User: The target is a bacterial SgcJ/EcaC family oxidoreductase.

Target sequence: MPAHRPEECDQLLFKTIDTGDLDAALELYEPDAVFVVAPGQVVTGHAAIREVLRGMLAAGGVGNIEGVTSVVSTDGSVAFTRTKGSATHAGPDGKPVTVEFHSVEVVRKQPDGTWRIAIDDPSGMGLA

Starting minibinder sequence: SDLEKEFLEKAKKAETFEEVVKIVREFLKKLIAENPEAVKLTKFYFIQFIGLWALYKEKEKEKN

A model of the two together, with the target as the first chain:
Amino acid sequence: MPAHRPEECDQLLFKTIDTGDLDAALELYEPDAVFVVAPGQVVTGHAAIREVLRGMLAAGGVGNIEGVTSVVSTDGSVAFTRTKGSATHAGPDGKPVTVEFHSVEVVRKQPDGTWRIAIDDPSGMGLA
Amino acid sequence: SDLEKEFLEKAKKAETFEEVVKIVREFLKKLIAENPEAVKLTKFYFIQFIGLWALYKEKEKEKN
Repeated sequence: MPAHRPEECDQLLFKTIDTGDLDAALELYEPDAVFVVAPGQVVTGHAAIREVLRGMLAAGGVGNIEGVTSVVSTDGSVAFTRTKGSATHAGPDGKPVTVEFHSVEVVRKQPDGTWRIAIDDPSGMGLA
Repeated sequence: SDLEKEFLEKAKKAETFEEVVKIVREFLKKLIAENPEAVKLTKFYFIQFIGLWALYKEKEKEKN
């Protein structure tokens, strides 16, 4: 389940969360990864991130990827990815609500040549 | 915020993750009632409330 390209970090992450394989999903994060939960608020590390991923699964899943692009540093060691997708959740009246999202992740090349997420910002734009 | 504090006070009494999720949905309803445009950000507010609870759980493990 390792990512061999920056974009695969996001592609595999969505797949693993939607199947409920949170152990596999966490493997795509660095052990000390930072997850942005709101403007100016982060959680750090696998234990906290697992709870957020559990919440996403309970809300109906992380959604569907429509596209992923990346920008890679000159030396190939770090990249950021942009993921466009859509997600469906239970609305305030219990009826489904489908919304579009754009996430941004900073991913880093590991010593074994695979890629892992160092910073995850699911809003991408810092929306409140 | 006052809403975030209210959420956390209620969520820390929850005994199961399913109860936390129910409380998150309750507070999303309150938020959207006060700001209907927030319905477009439902995913992100869900993440925000779960994140607050996750931070609380981490602090509970870190006794001083």

Expert: All structures and binding effects described here are predicted, and none is measured.

User: What does Leu52Val do to the binder?

Expert: Predicted binding is greatly improved. At this position in the binder's third helix, leucine and valine both only graze the target's Gln41, so the contacts don't explain the gain. This mutant becomes the reference, the design on which further substitutions are made and judged.

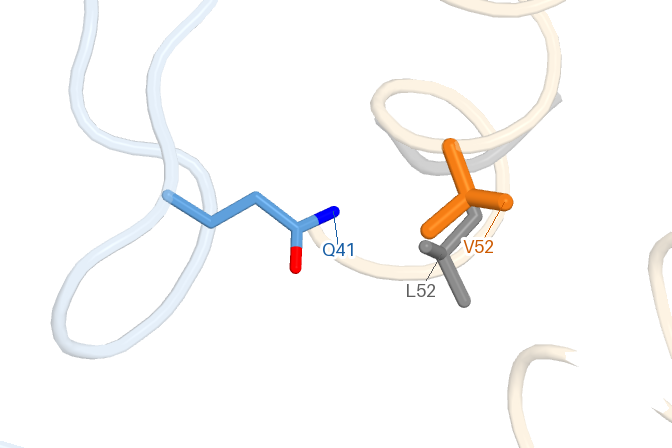
Leu52Val beside target Gln41, with the old side chain in gray, the new one in orange and target residues in blue. Only one of the repeated predictions is pictured each time, with dashes for its possible hydrogen bonds; the text counts only contacts that most of the models share.

User: What about Gln48Arg, one turn along that helix?

Expert: It is predicted to stabilize the complex. Arginine rests against the target's Ala38, as glutamine does. Elsewhere, binder Phe17 gains contact with target Gly55, and binder Glu18 forms a salt bridge with target Arg54, so the benefit may be indirect. Arg48 joins Val52 in the reference.

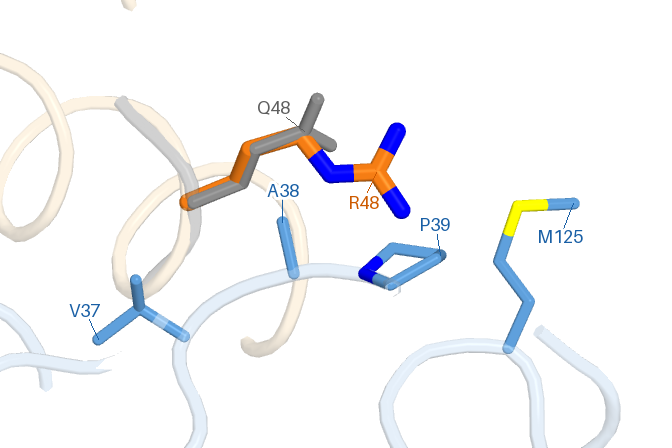
Gln48Arg with target Val37, Ala38, Pro39 and Met125.

User: And Arg48Asp at the same position?

Expert: The modelled interaction gets much weaker. Where arginine lies against target Ala38, aspartate only brushes it and the target's Val37 and Gln41. Its short side chain may bring a charge near nonpolar surface without reaching far enough to pack. Arg48 stays.

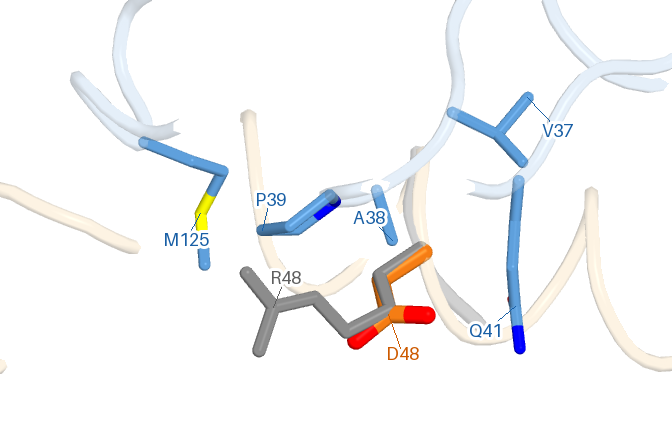
Arg48Asp with target Val37, Ala38 and Gln41.

User: How does Phe46Arg fare?

Expert: It is expected to hurt badly. Phe46, in the third helix, covers Gly55, Ala58 and Ala59 on a target helix, whereas the mutant cannot be placed reliably on the target. Those small residues probably offer a shallow nonpolar patch better suited to a ring than to a flexible, charged chain. Phe46 is kept.

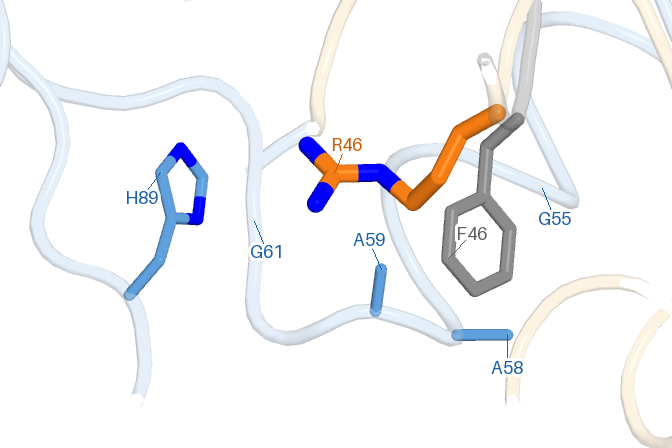
Phe46Arg with target Gly55, Ala58 and Ala59.

User: What happens with Leu41Arg?

Expert: Predicted binding is essentially unchanged. In this comparison neither residue, early in the third helix, keeps a consistent contact with the target, which may be why a charge is tolerated. The reference retains leucine.

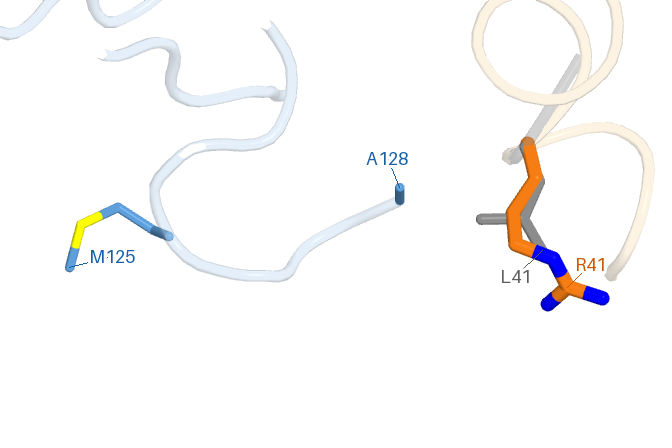
Leu41Arg with target Met125 and Ala128.

User: What is the effect of Phe44Thr?

Expert: The modelled interface deteriorates sharply. Phe44 reaches from the third helix to the target's Phe101, Pro122 and Ser123, while threonine meets only target Leu127. The contacts gained with Arg48 also disappear. A small polar side chain probably cannot fill the space of the aromatic ring, and Phe44 remains.

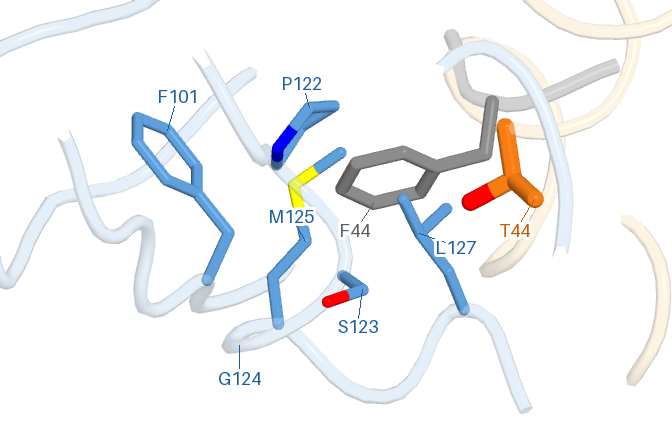
Phe44Thr with target Phe101, Pro122, Ser123 and Leu127.

User: And Val39Glu?

Expert: It is predicted to destabilize the complex severely. Val39, near the beginning of the third helix, makes a hydrophobic contact with target Val97, and the mutant has no dependable bound arrangement. Stripping water from a carboxylate beside that valine is a plausible cost. The substitution is dropped.

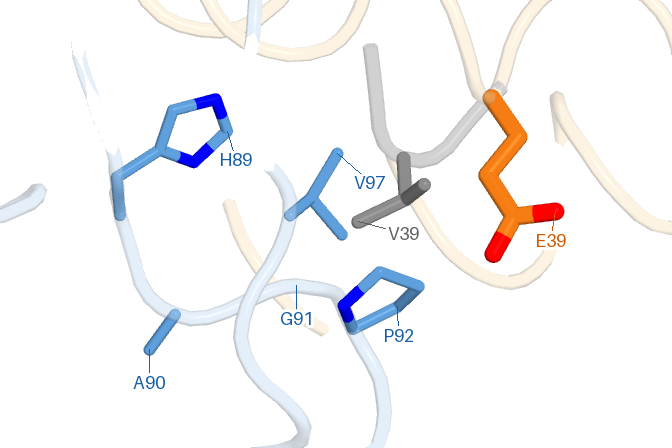
Val39Glu with target His89, Pro92 and Val97.

User: How does Arg48His compare with the reference?

Expert: The modelled interaction is about as strong. Histidine preserves the contact with target Ala38 and adds a hydrogen bond to target Gln41. That bond brings no evident gain, perhaps because it merely replaces bonds to water. Arginine stays.

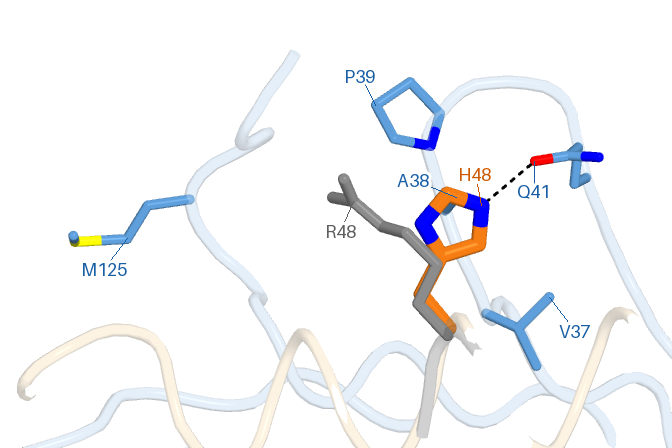
Arg48His with target Ala38, Pro39 and Gln41.

User: What does Lys43Ile do?

Expert: It is expected to help. Lys43, in the third helix, touches target Val62 and hydrogen-bonds to its backbone. Isoleucine instead settles against the target's Met56 and Ala59. This hydrophobic fit seems to outweigh losing that bond, along with the contacts of binder Thr42 with target His89 and binder Phe44 with target Pro122. Ile43 is carried forward with Val52 and Arg48.

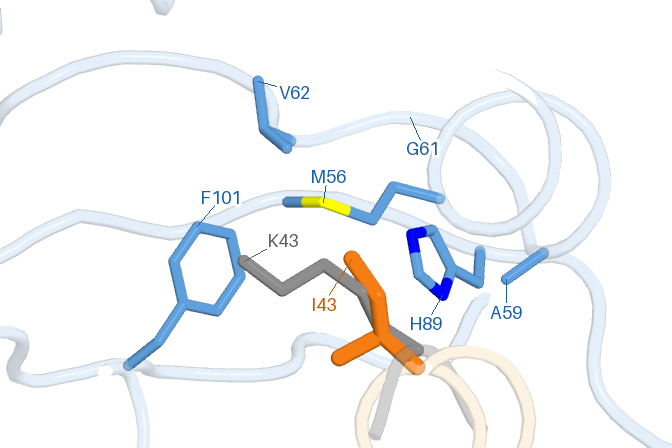
Lys43Ile with target Met56, Ala59, Val62 and His89.

User: What about Phe17Ile, in the binder's second helix?

Expert: Predicted binding is greatly reduced. Phenylalanine lies across the target's Arg54 and Gly55, while isoleucine meets its Glu51 and Arg54. Binder Ile50 picks up target Gly55, and binder Phe44 loses target Leu127. Glycine leaves backbone exposed, which a flat ring probably covers better than a branched chain does. Phe17 is retained.

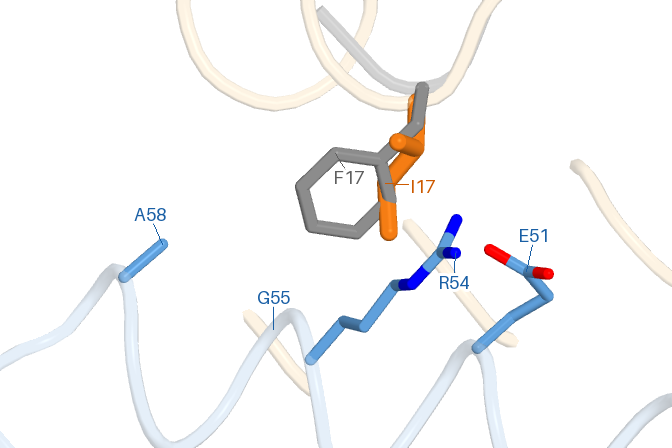
Phe17Ile with target Glu51, Arg54 and Gly55.

User: And Glu58Phe?

Expert: It is expected neither to help nor to hurt. Glu58, toward the end of the third helix, has no lasting contact with the target, while phenylalanine reaches the target's Ala47, Ala48 and Glu51. Extra contact at this edge apparently adds little, and the reference stands.

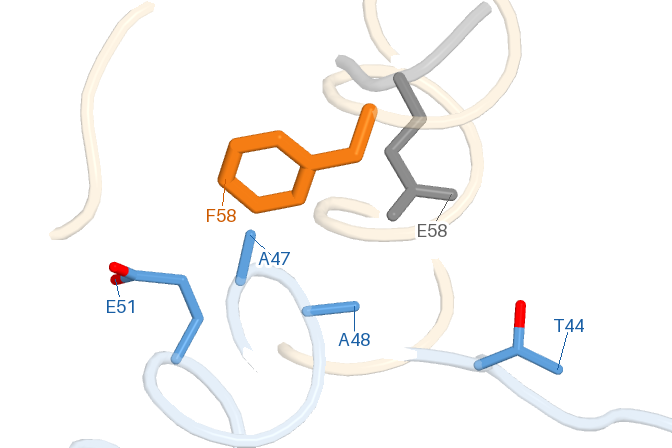
Glu58Phe with target Ala47, Ala48 and Glu51.

User: What happens with Arg48Glu?

Expert: Predicted binding stays about level. Glutamate sits against target Ala38 as arginine does, though binder Phe44 loses target Leu127. Since charge reversal is tolerated, aspartate's poor showing on the earlier reference may reflect its shorter reach. Reach does not explain why arginine outperforms glutamine, however. Arg48 is kept.

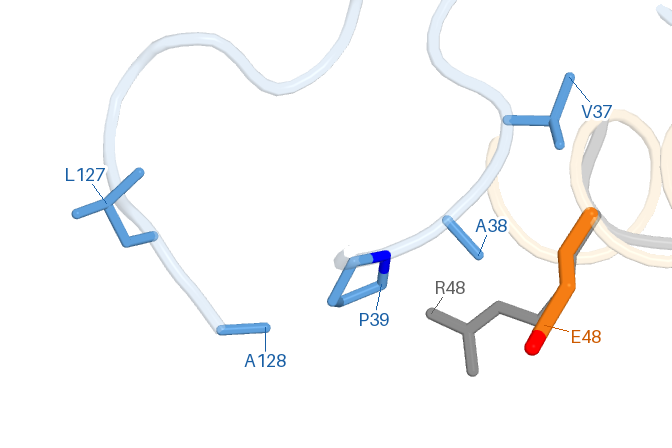
Arg48Glu with target Val37, Ala38, Pro39 and Leu127.

User: How does Val39Ala fare?

Expert: The complex is predicted to be about equally stable. Alanine maintains valine's contact with target Val97. Taken with the glutamate mutant, this suggests that nonpolar character matters more here than valine's extra bulk. Val39 remains.

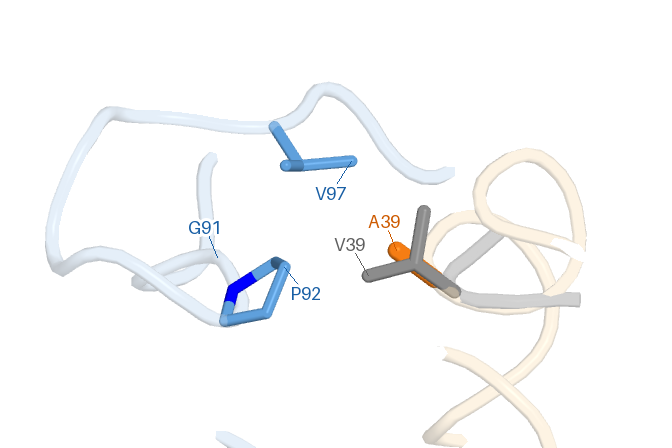
Val39Ala with target Gly91, Pro92 and Val97.

User: What is the effect of Glu58Ile?

Expert: The modelled interface is no better or worse overall. Isoleucine gains a contact with target Ala48 that glutamate lacks, but as with phenylalanine, a hydrophobic group here appears to contribute little. It is not carried forward.

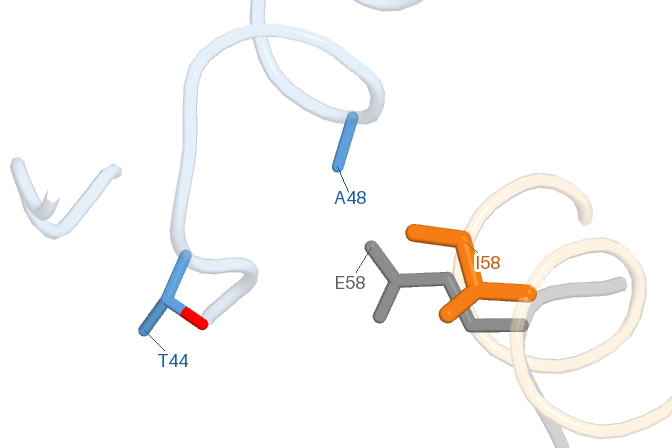
Glu58Ile with target Thr44 and Ala48.

User: What about Gly51Ser in the binder?

Expert: The modelled interaction gets weaker. Gly51, in the third helix, lies just within reach of the target's Val37, Val43 and Val52. Serine presses against Val37, while binder Glu18 loses its salt bridge to target Arg54 and binder Trp53 leaves target Glu51. A hydroxyl may suit this tight, nonpolar spot poorly. Glycine stays.

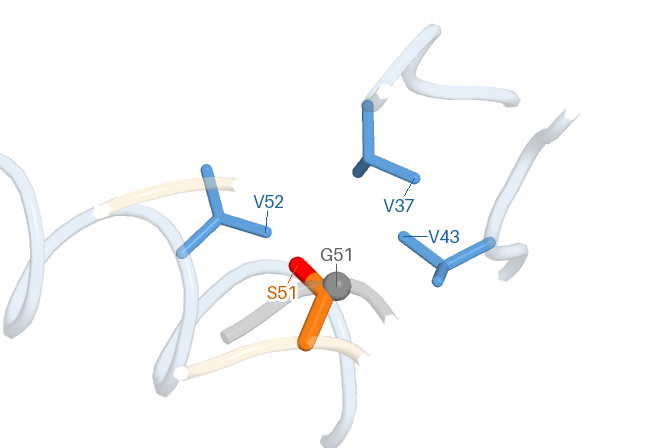
Gly51Ser with target Val37, Val43 and Val52.

User: And Gly51Val?

Expert: Predicted binding is reduced. Valine engages the target's Val37, Glu51 and Val52, and the surrounding contacts rearrange. Binder Phe44 trades target Phe101 for Pro122, and binder Ile50 and Ala54 gain target Gly55 and Glu51, respectively. Meanwhile binder Phe17 loses target Gly55, and the Glu18 salt bridge breaks. Since polar and nonpolar replacements both do worse, added bulk probably shifts how the helix sits. The reference keeps Gly51.

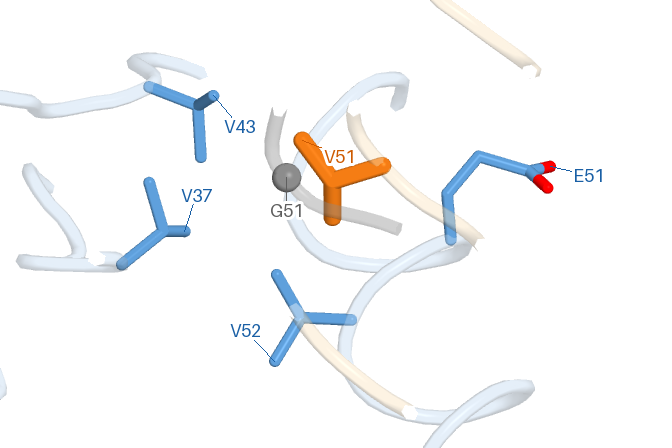
Gly51Val with target Val37, Val43, Glu51 and Val52.

User: What does Ile32Tyr do?

Expert: It is predicted to destabilize the complex greatly. Ile32, in the second helix, only skims Pro92 in a target loop, yet the mutant yields no trustworthy placement on the target. The larger ring might crowd that loop or disturb the binder's own fold, but so light a contact leaves the cause open. Ile32 is retained.

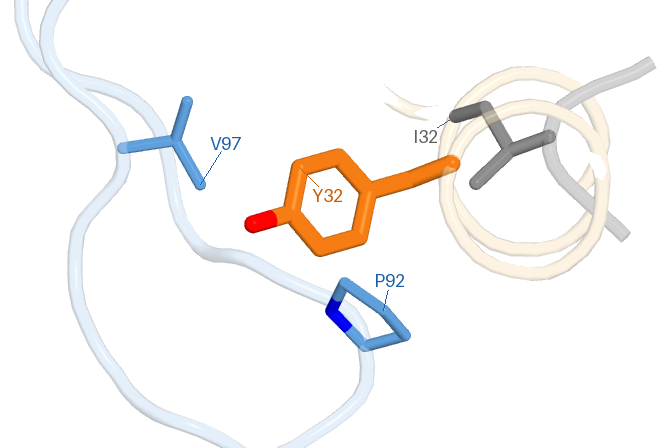
Ile32Tyr with target Pro92 and Val97.

User: Which design comes out best overall?

Expert: The one combining Lys43Ile, Gln48Arg and Leu52Val. Its predicted binding is greatly improved over the start, and its interface is modelled with confidence.

Final sequence: SDLEKEFLEKAKKAETFEEVVKIVREFLKKLIAENPEAVKLTIFYFIRFIGVWALYKEKEKEKN

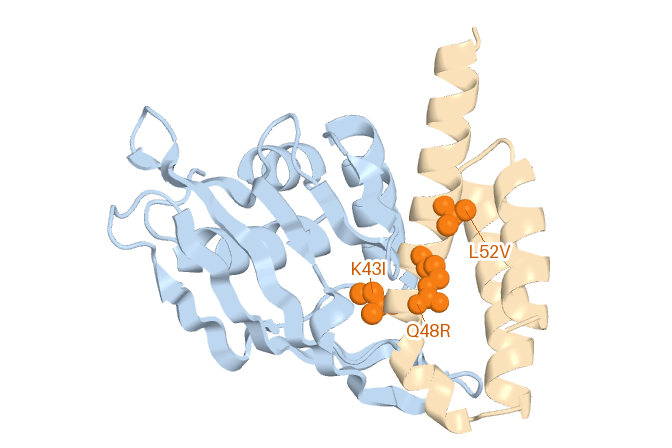
The final complex, with the target in pale blue, the binder in pale orange and the side chains changed by Lys43Ile, Gln48Arg and Leu52Val as orange spheres.

User: What does this target want from a binder?

Expert: The predictions favor a largely hydrophobic face built around aromatic rings: binder Phe17 over target Arg54 and Gly55, Phe46 over target Gly55, Ala58 and Ala59, and Phe44 against target Phe101, Met125 and Leu127. They also favor an aliphatic side chain at binder position 43, facing target Met56 and Ala59, and a small nonpolar one at 39, facing target Val97. Glycine is preferred at 51 and, for unclear reasons, valine at 52. At 48, arginine, histidine and glutamate all reach target Ala38 and do comparably well.

The binder's Ile47, Ile50, Trp53 and Leu55 extend the modelled face, Glu18 pairs with target Arg54, and Arg25 hydrogen-bonds to the backbone of target Ala58, though no substitution tests these residues. Arginine at binder position 41 and hydrophobic residues at 58 bring no expected gain. The predictions argue against giving up the phenylalanine rings, adding bulk at 51, or placing glutamate at 39, aspartate at 48 or tyrosine at 32.